# Editing a nanobody against a DUF190 protein

A glutamate on a helix stands out at this binding site: all three CDR loops of the starting nanobody reach it. The target it belongs to is a DUF190 domain-containing protein from Methanococcales.

Target sequence: MKKISAKLLRIYLKEEDKYGKELLINSIIKTLKSNGIAGATVFKGYCGYGTRGFSRIDILRLSMNLPAVIECIDYEEKLNDIMPKLVEMVSENGLITVQDIEVFKELKK

Starting nanobody: QVQLQESGGGLVQAGGSLRLSCAASGSDVRKSTTTWYRQAPGKQREWVATMLSKGRILYASSVEGRFTLSRDNAKNTVYLQMNSLKPEDTAVYYCNLFQGPSTYWGQGTQVTVSS

The predicted pose of the binder on its target:
Amino acid sequence: MKKISAKLLRIYLKEEDKYGKELLINSIIKTLKSNGIAGATVFKGYCGYGTRGFSRIDILRLSMNLPAVIECIDYEEKLNDIMPKLVEMVSENGLITVQDIEVFKELKK
Amino acid sequence: QVQLQESGGGLVQAGGSLRLSCAASGSDVRKSTTTWYRQAPGKQREWVATMLSKGRILYASSVEGRFTLSRDNAKNTVYLQMNSLKPEDTAVYYCNLFQGPSTYWGQGTQVTVSS
Repeated sequence: MKKISAKLLRIYLKEEDKYGKELLINSIIKTLKSNGIAGATVFKGYCGYGTRGFSRIDILRLSMNLPAVIECIDYEEKLNDIMPKLVEMVSENGLITVQDIEVFKELKK
Repeated sequence: QVQLQESGGGLVQAGGSLRLSCAASGSDVRKSTTTWYRQAPGKQREWVATMLSKGRILYASSVEGRFTLSRDNAKNTVYLQMNSLKPEDTAVYYCNLFQGPSTYWGQGTQVTVSS
């Protein structure tokens, strides 16, 4: 097993965010899969805050839109090709981060 | 059927300018994400600039301040104005259009910057 350089992508958003008629999370997962990303995991947050304030402190809006994170790992080339699509879908409502990582498993090219 | 036609490439001296065009048919650039990529021989394709559907524009740090995206809605065309060109800007420039979930590529246009 060899050590491989790759990128860790994280997308910070909220569970009930929408893209058109569909949940944003679902649309992102479909986009990642259809563009050949090897896999993705969704983590659900208990609570959090950011530029949209606390997810649980949305007084007068009557909904709790909890934080979530979509995480995937792949090569820089694949992620660069999909990044503009992800930025378009996430828009101003979330955050996308990319980190350099080393992986101890071969990734599909 | 969506088609993209890049044009405006060519040979220019360092410090010069070029304006690339990406004319779309079969899709509306106002409802799409338009991205320019470039690829030099033997190198990975590099992101250059993106215009999001709402009009927000993002630039790679290597071109920010020198390159400008704009859009002509009547001609359904996105432009990349490239100023203060450097030899390292030499590449084939590709237009990409995302109208989710579909993505489309142009054929590319060569930009060569001589020293």

Every structure and binding change here is a computer prediction, not a laboratory observation. Residues are numbered sequentially along each chain, not by an antibody scheme.

The glutamate is target E88, and binder T33, L52, S53 and F98 all contact it. Each variant edits the incumbent, the best nanobody so far, and is compared with it.

## T33K, L52K and T103D

What do lysines in CDR1 and CDR2 and an aspartate in CDR3 do together?

Result: Predicted affinity falls sharply. In the incumbent, T33 hydrogen-bonds to target E88, L52 rests against target V87 and E88, and T103 touches target K85. The new charges look complementary to the site, but the variant cannot be placed reliably, and no single edit can be blamed.

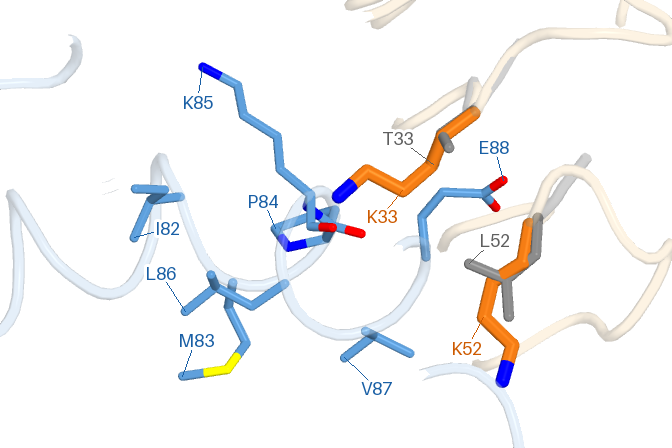
L52K and T33K are overlaid on the earlier pose near target V87 and E88, with old side chains gray, new ones orange and target residues blue. Only one of the repeated predictions is pictured each time, with dashes for its possible hydrogen bonds; the discussion ignores those that don't recur across predictions.

## L52Q, S53G and F98Y

How do two CDR2 edits fare alongside a tyrosine in CDR3?

Result: This is a far poorer predicted binder. Binder S53 originally hydrogen-bonds to target E88 through both backbone and side chain, while F98 lies against target K85, E88 and M89. Losing the serine hydroxyl or making either hydrophobic residue more polar could hurt, but with no trustworthy pose the cause stays open.

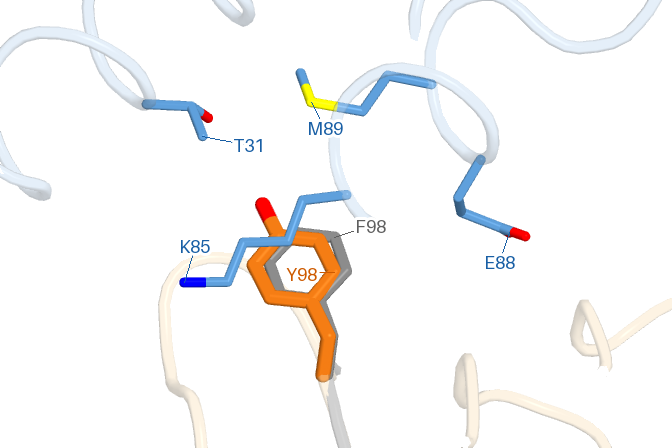
F98Y is overlaid on the earlier pose beside target K85, E88 and M89.

## S53H, F98R and T103E

What if CDR2 gains a histidine and CDR3 two charges?

Result: The edits are predicted to diminish binding. They replace the hydroxyl bonded to target E88, the ring against target M89 and the threonine beside target K85. Where the new side chains sit is uncertain.

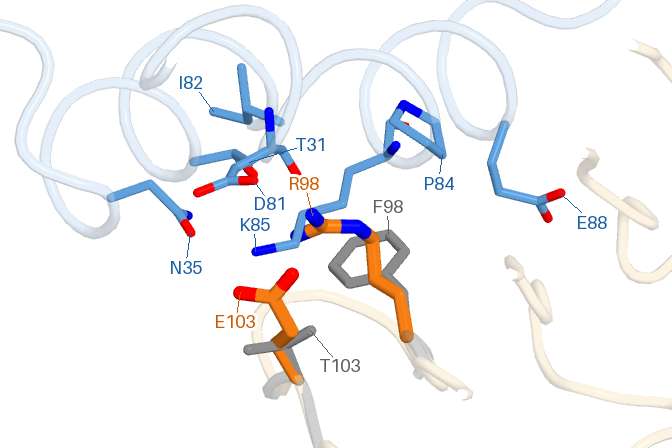
F98R and T103E are overlaid on the earlier pose near target K85 and E88.

## L58F

Does an aromatic ring at this CDR2 position matter?

Result: Predicted affinity is about the same, and the starting design remains the incumbent. The leucine only grazes target V87, whereas phenylalanine sits against it. That added contact seems worth little alone.

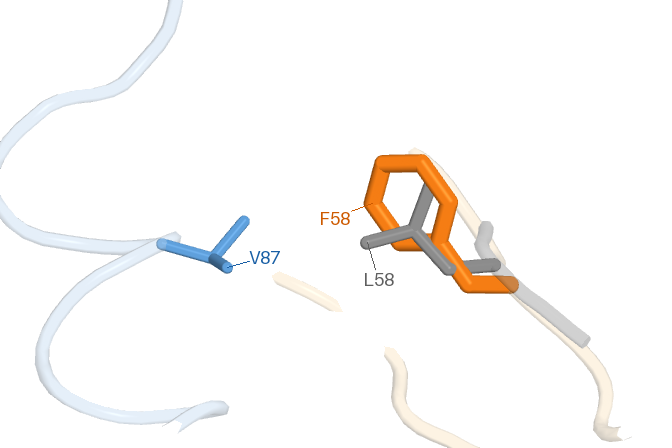
L58F is shown beside target V87.

## L58F, F98W and T103D

What happens when that ring comes with two CDR3 edits?

Result: The trio is predicted to boost binding, and all three edits carry forward. Binder F58 meets target V87, and W98 covers target K85, E88 and M89, as the smaller phenylalanine does. D103 turns a simple contact with target K85 into a salt bridge, and another appears between binder K54 and target E92. Since L58F alone is neutral, the CDR3 edits probably contribute, though this variant cannot separate them.

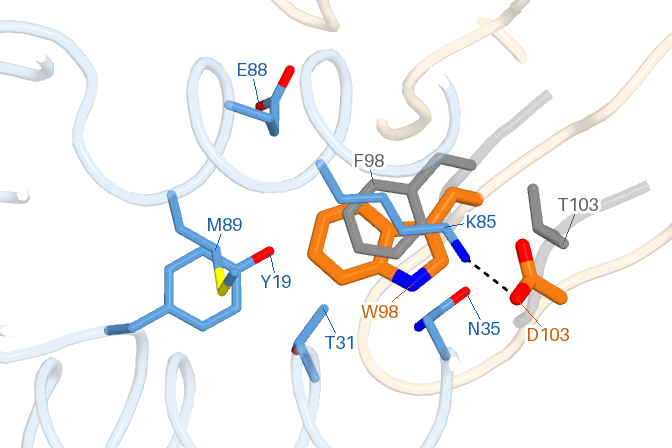
F98W and T103D are shown with target K85, E88 and M89.

## W98Q

How does glutamine compare with the CDR3 tryptophan?

Result: Predicted affinity falls steeply. No reliable pose emerges for the variant. The broad tryptophan ring presumably covers target M89 and the carbon stems of target K85 and E88 in a way that a slim polar side chain cannot.

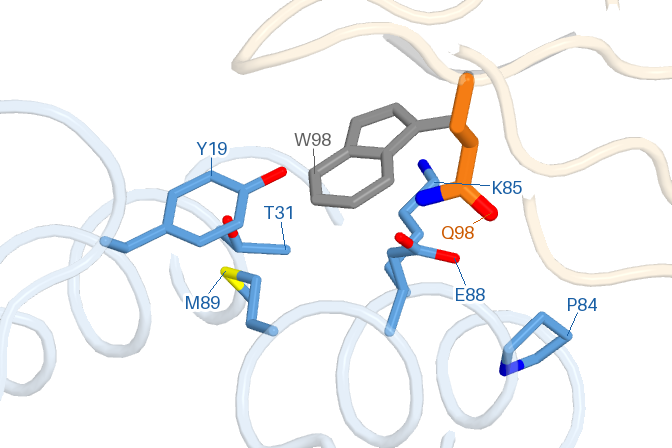
W98Q is overlaid on the earlier pose among target K85, E88 and M89.

## G100Y

What follows when a CDR3 glycine becomes tyrosine?

Result: The variant is a better predicted binder and becomes the incumbent. Glycine hardly reaches target Y19, while tyrosine lies against target Y19 and S27 and hydrogen-bonds to target E22. Its ring and hydroxyl seem to suit this partly aromatic, partly polar patch, even though the bridge from binder K54 to target E92 disappears.

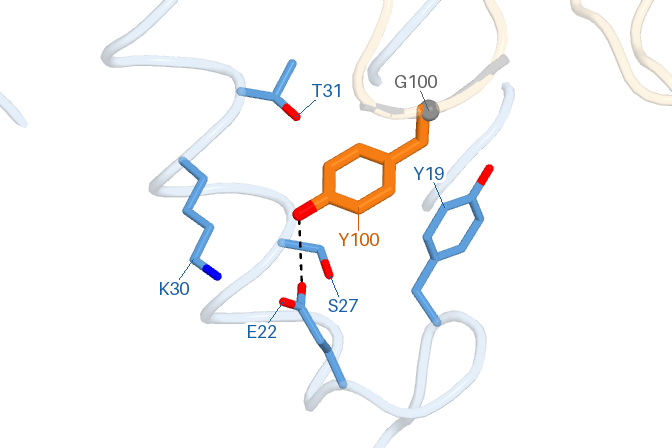
G100Y is shown with target Y19, E22 and S27.

## L52I

Does the branching of this CDR2 side chain matter?

Result: Predicted binding holds level, so L52 stays. Both isomers contact target V87 and E88, which suggests they offer a similar hydrophobic surface.

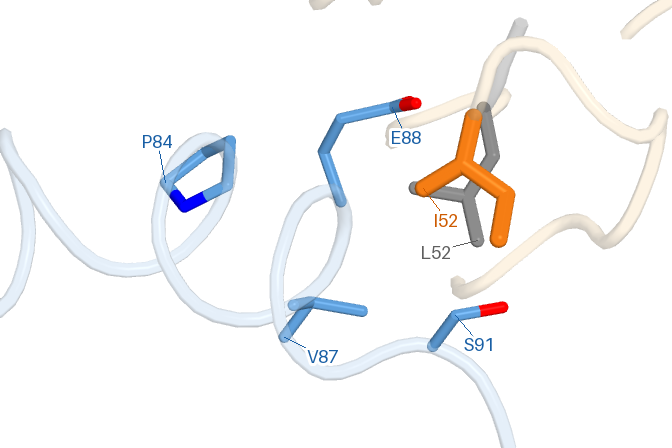
L52I is shown beside target V87 and E88.

## T50F

What does phenylalanine do in place of a CDR2 threonine?

Result: Predicted affinity rises greatly, and F50 joins the incumbent. Threonine touches target P84, while the ring spans both P84 and V87, nonpolar neighbours about one helical turn apart. Binder framework residue W47 also gains contacts with target N80 and P84, including a hydrogen bond to N80. The benefit may come both from covering this patch and from engaging W47.

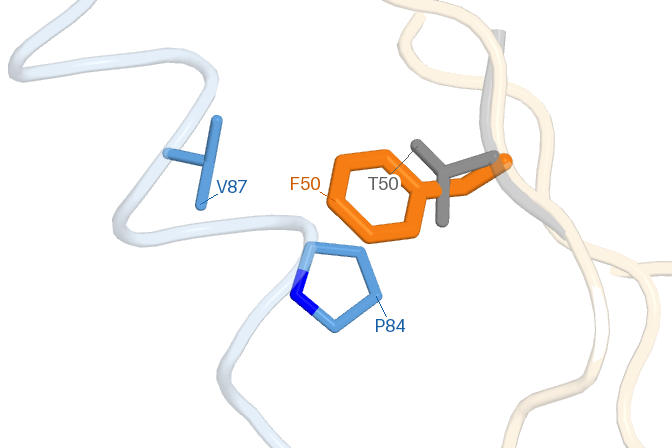
T50F is shown with target P84 and V87.

## W98D

How does an acid fare at this CDR3 position, next to target K85?

Result: The edit is predicted to diminish binding. Aspartate keeps contact with target K85 and forms a salt bridge to it, but no longer reaches target E88 or M89. The charge pair apparently fails to repay the lost packing. Binder W47 also switches to a backbone hydrogen bond with target N80.

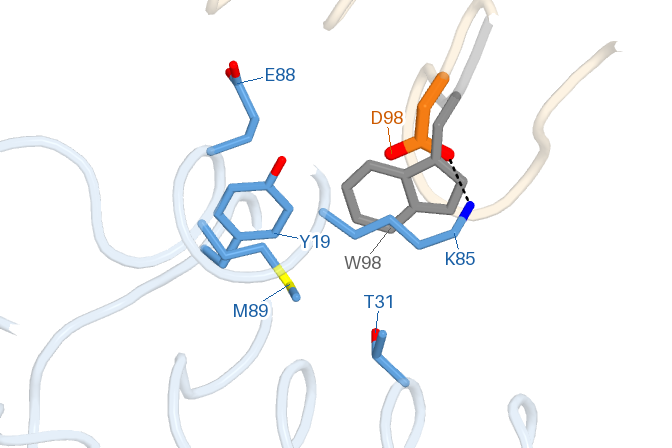
W98D is shown with target K85, E88 and M89.

## W98Q alongside F50 and Y100

What does glutamine do here in the present incumbent?

Result: It makes a poorer predicted binder, so W98 stays. Glutamine retains only the contact with target K85. Binder Y100 now touches target M89, and W47 again shifts to a backbone hydrogen bond with target N80. The penalty is milder than in the earlier W98Q variant, perhaps because F50 and Y100 help hold the pose.

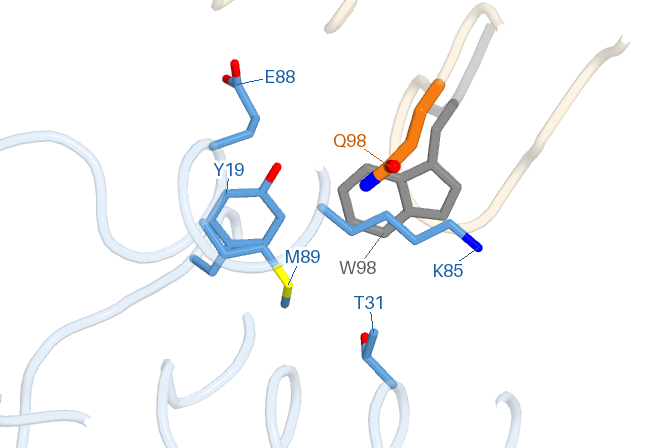
W98Q is shown with target Y19, K85, E88 and M89.

## D103G

What if the CDR3 aspartate loses its side chain?

Result: Predicted affinity is essentially unchanged, and the incumbent keeps D103. Glycine gives up the salt bridge to target K85 and makes no lasting contact. The bridge thus seems to add little, as is common where water competes for surface charges.

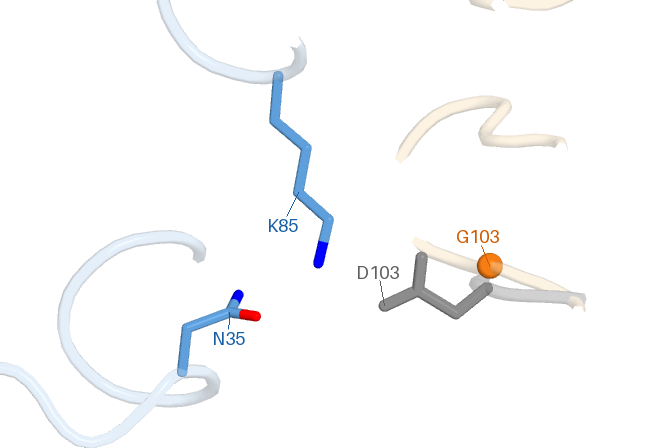
D103G is shown near target N35 and K85.

## L52R, W98E and Y100N

How do three polar replacements across CDR2 and CDR3 fare?

Result: Together they are predicted to diminish binding severely. They remove the leucine on target V87, the tryptophan over target K85, E88 and M89, and the tyrosine on target Y19. Lost packing is a plausible cause, but the pose is unreliable and the edits' effects cannot be separated.

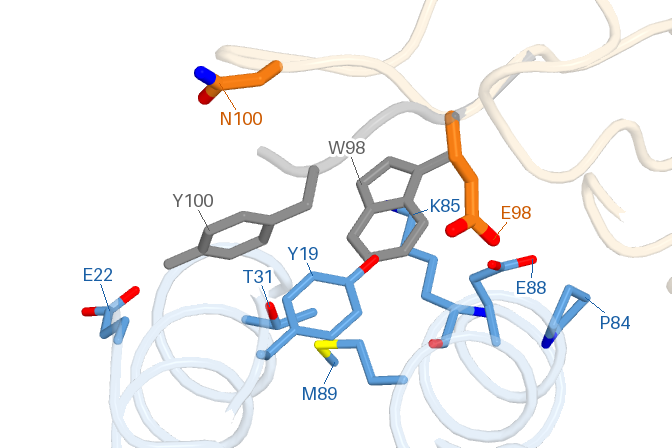
Y100N and W98E are overlaid on the earlier pose near target Y19, E22 and K85.

## D103E

Does a longer acid in CDR3 make a difference?

Result: The variant is a comparable predicted binder, and D103 stays. Glutamate preserves the salt bridge to target K85 and also leans against that lysine. Taken with D103G, this suggests a tolerant position.

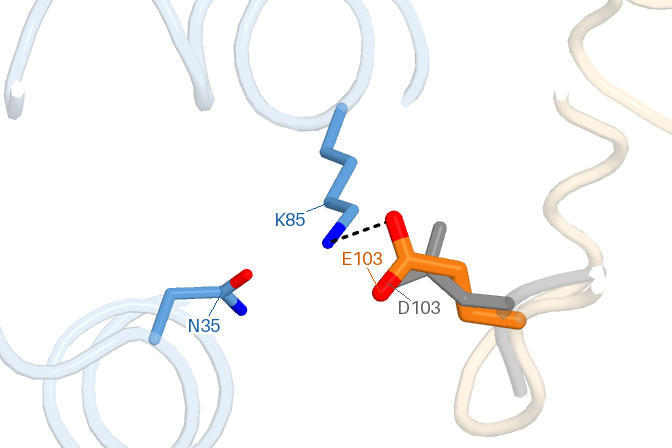
D103E is shown near target N35 and K85.

## F58V

What happens when this CDR2 ring shrinks to valine?

Result: Predicted affinity scarcely moves, and F58 is retained. Valine loses the steady contact with target V87. As with L58F alone, that contact appears dispensable.

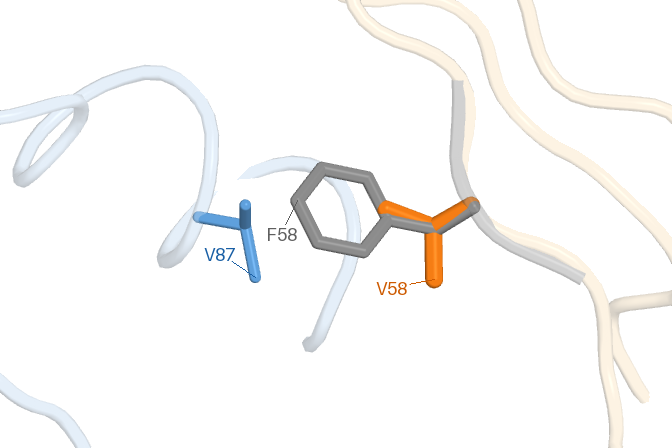
F58V is shown beside target V87.

## L52I alongside F50

How does isoleucine fare now that CDR2 carries F50?

Result: There is no clear change in predicted binding, and the incumbent stands. Isoleucine keeps the leucine's contacts with target V87 and E88. The salt bridge from binder K54 to target E92 returns without evident benefit.

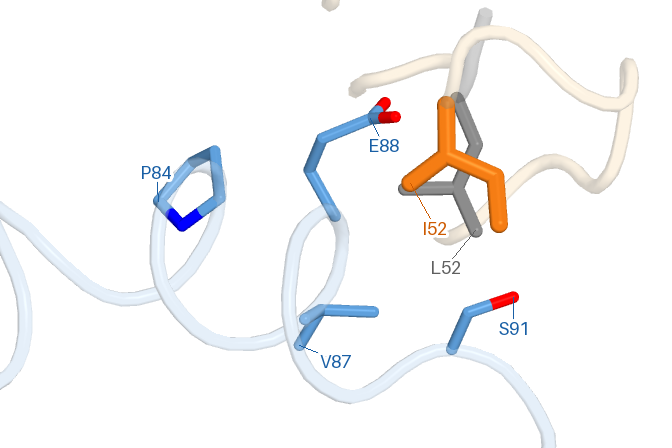
L52I is shown with target P84, V87 and E88.

## What this target wants

The best design carries T50F, L58F, F98W, G100Y and T103D. It is a far better predicted binder than the start, with a confidently modelled interface.

Final nanobody: QVQLQESGGGLVQAGGSLRLSCAASGSDVRKSTTTWYRQAPGKQREWVAFMLSKGRIFYASSVEGRFTLSRDNAKNTVYLQMNSLKPEDTAVYYCNLWQYPSDYWGQGTQVTVSS

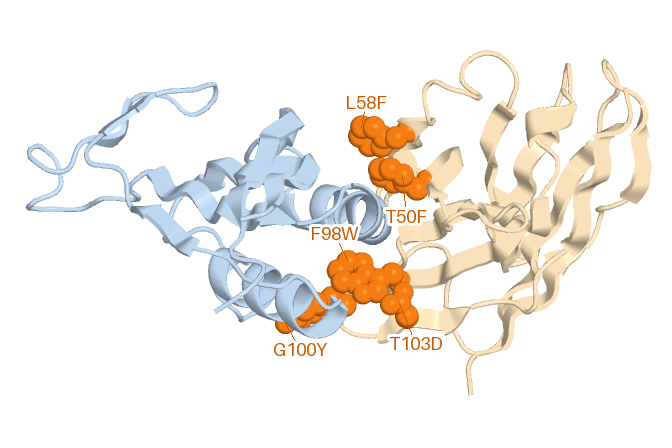
The whole final complex shows the target in pale blue and the binder in pale orange, with side chains that differ from the start as orange spheres.

The predictions favor aromatic side chains at three binder positions: phenylalanine at 50 over target P84 and V87, tryptophan at 98 across target K85, E88 and M89, and tyrosine at 100 reaching target Y19, E22 and S27.

Polar contacts surround these rings. Binder T33 and S53 hydrogen-bond to target E88, while framework Y37 and R45 engage target D81 and W47 engages target N80. None of these is edited alone, so their individual worth is unknown.

Other binder positions allow some choice: leucine or isoleucine at 52, leucine, phenylalanine or valine at 58, and either acid or glycine at 103. The predictions disfavor trading W98 for a smaller polar residue, even one that gains a salt bridge, and making several charged or polar substitutions at once around target E88.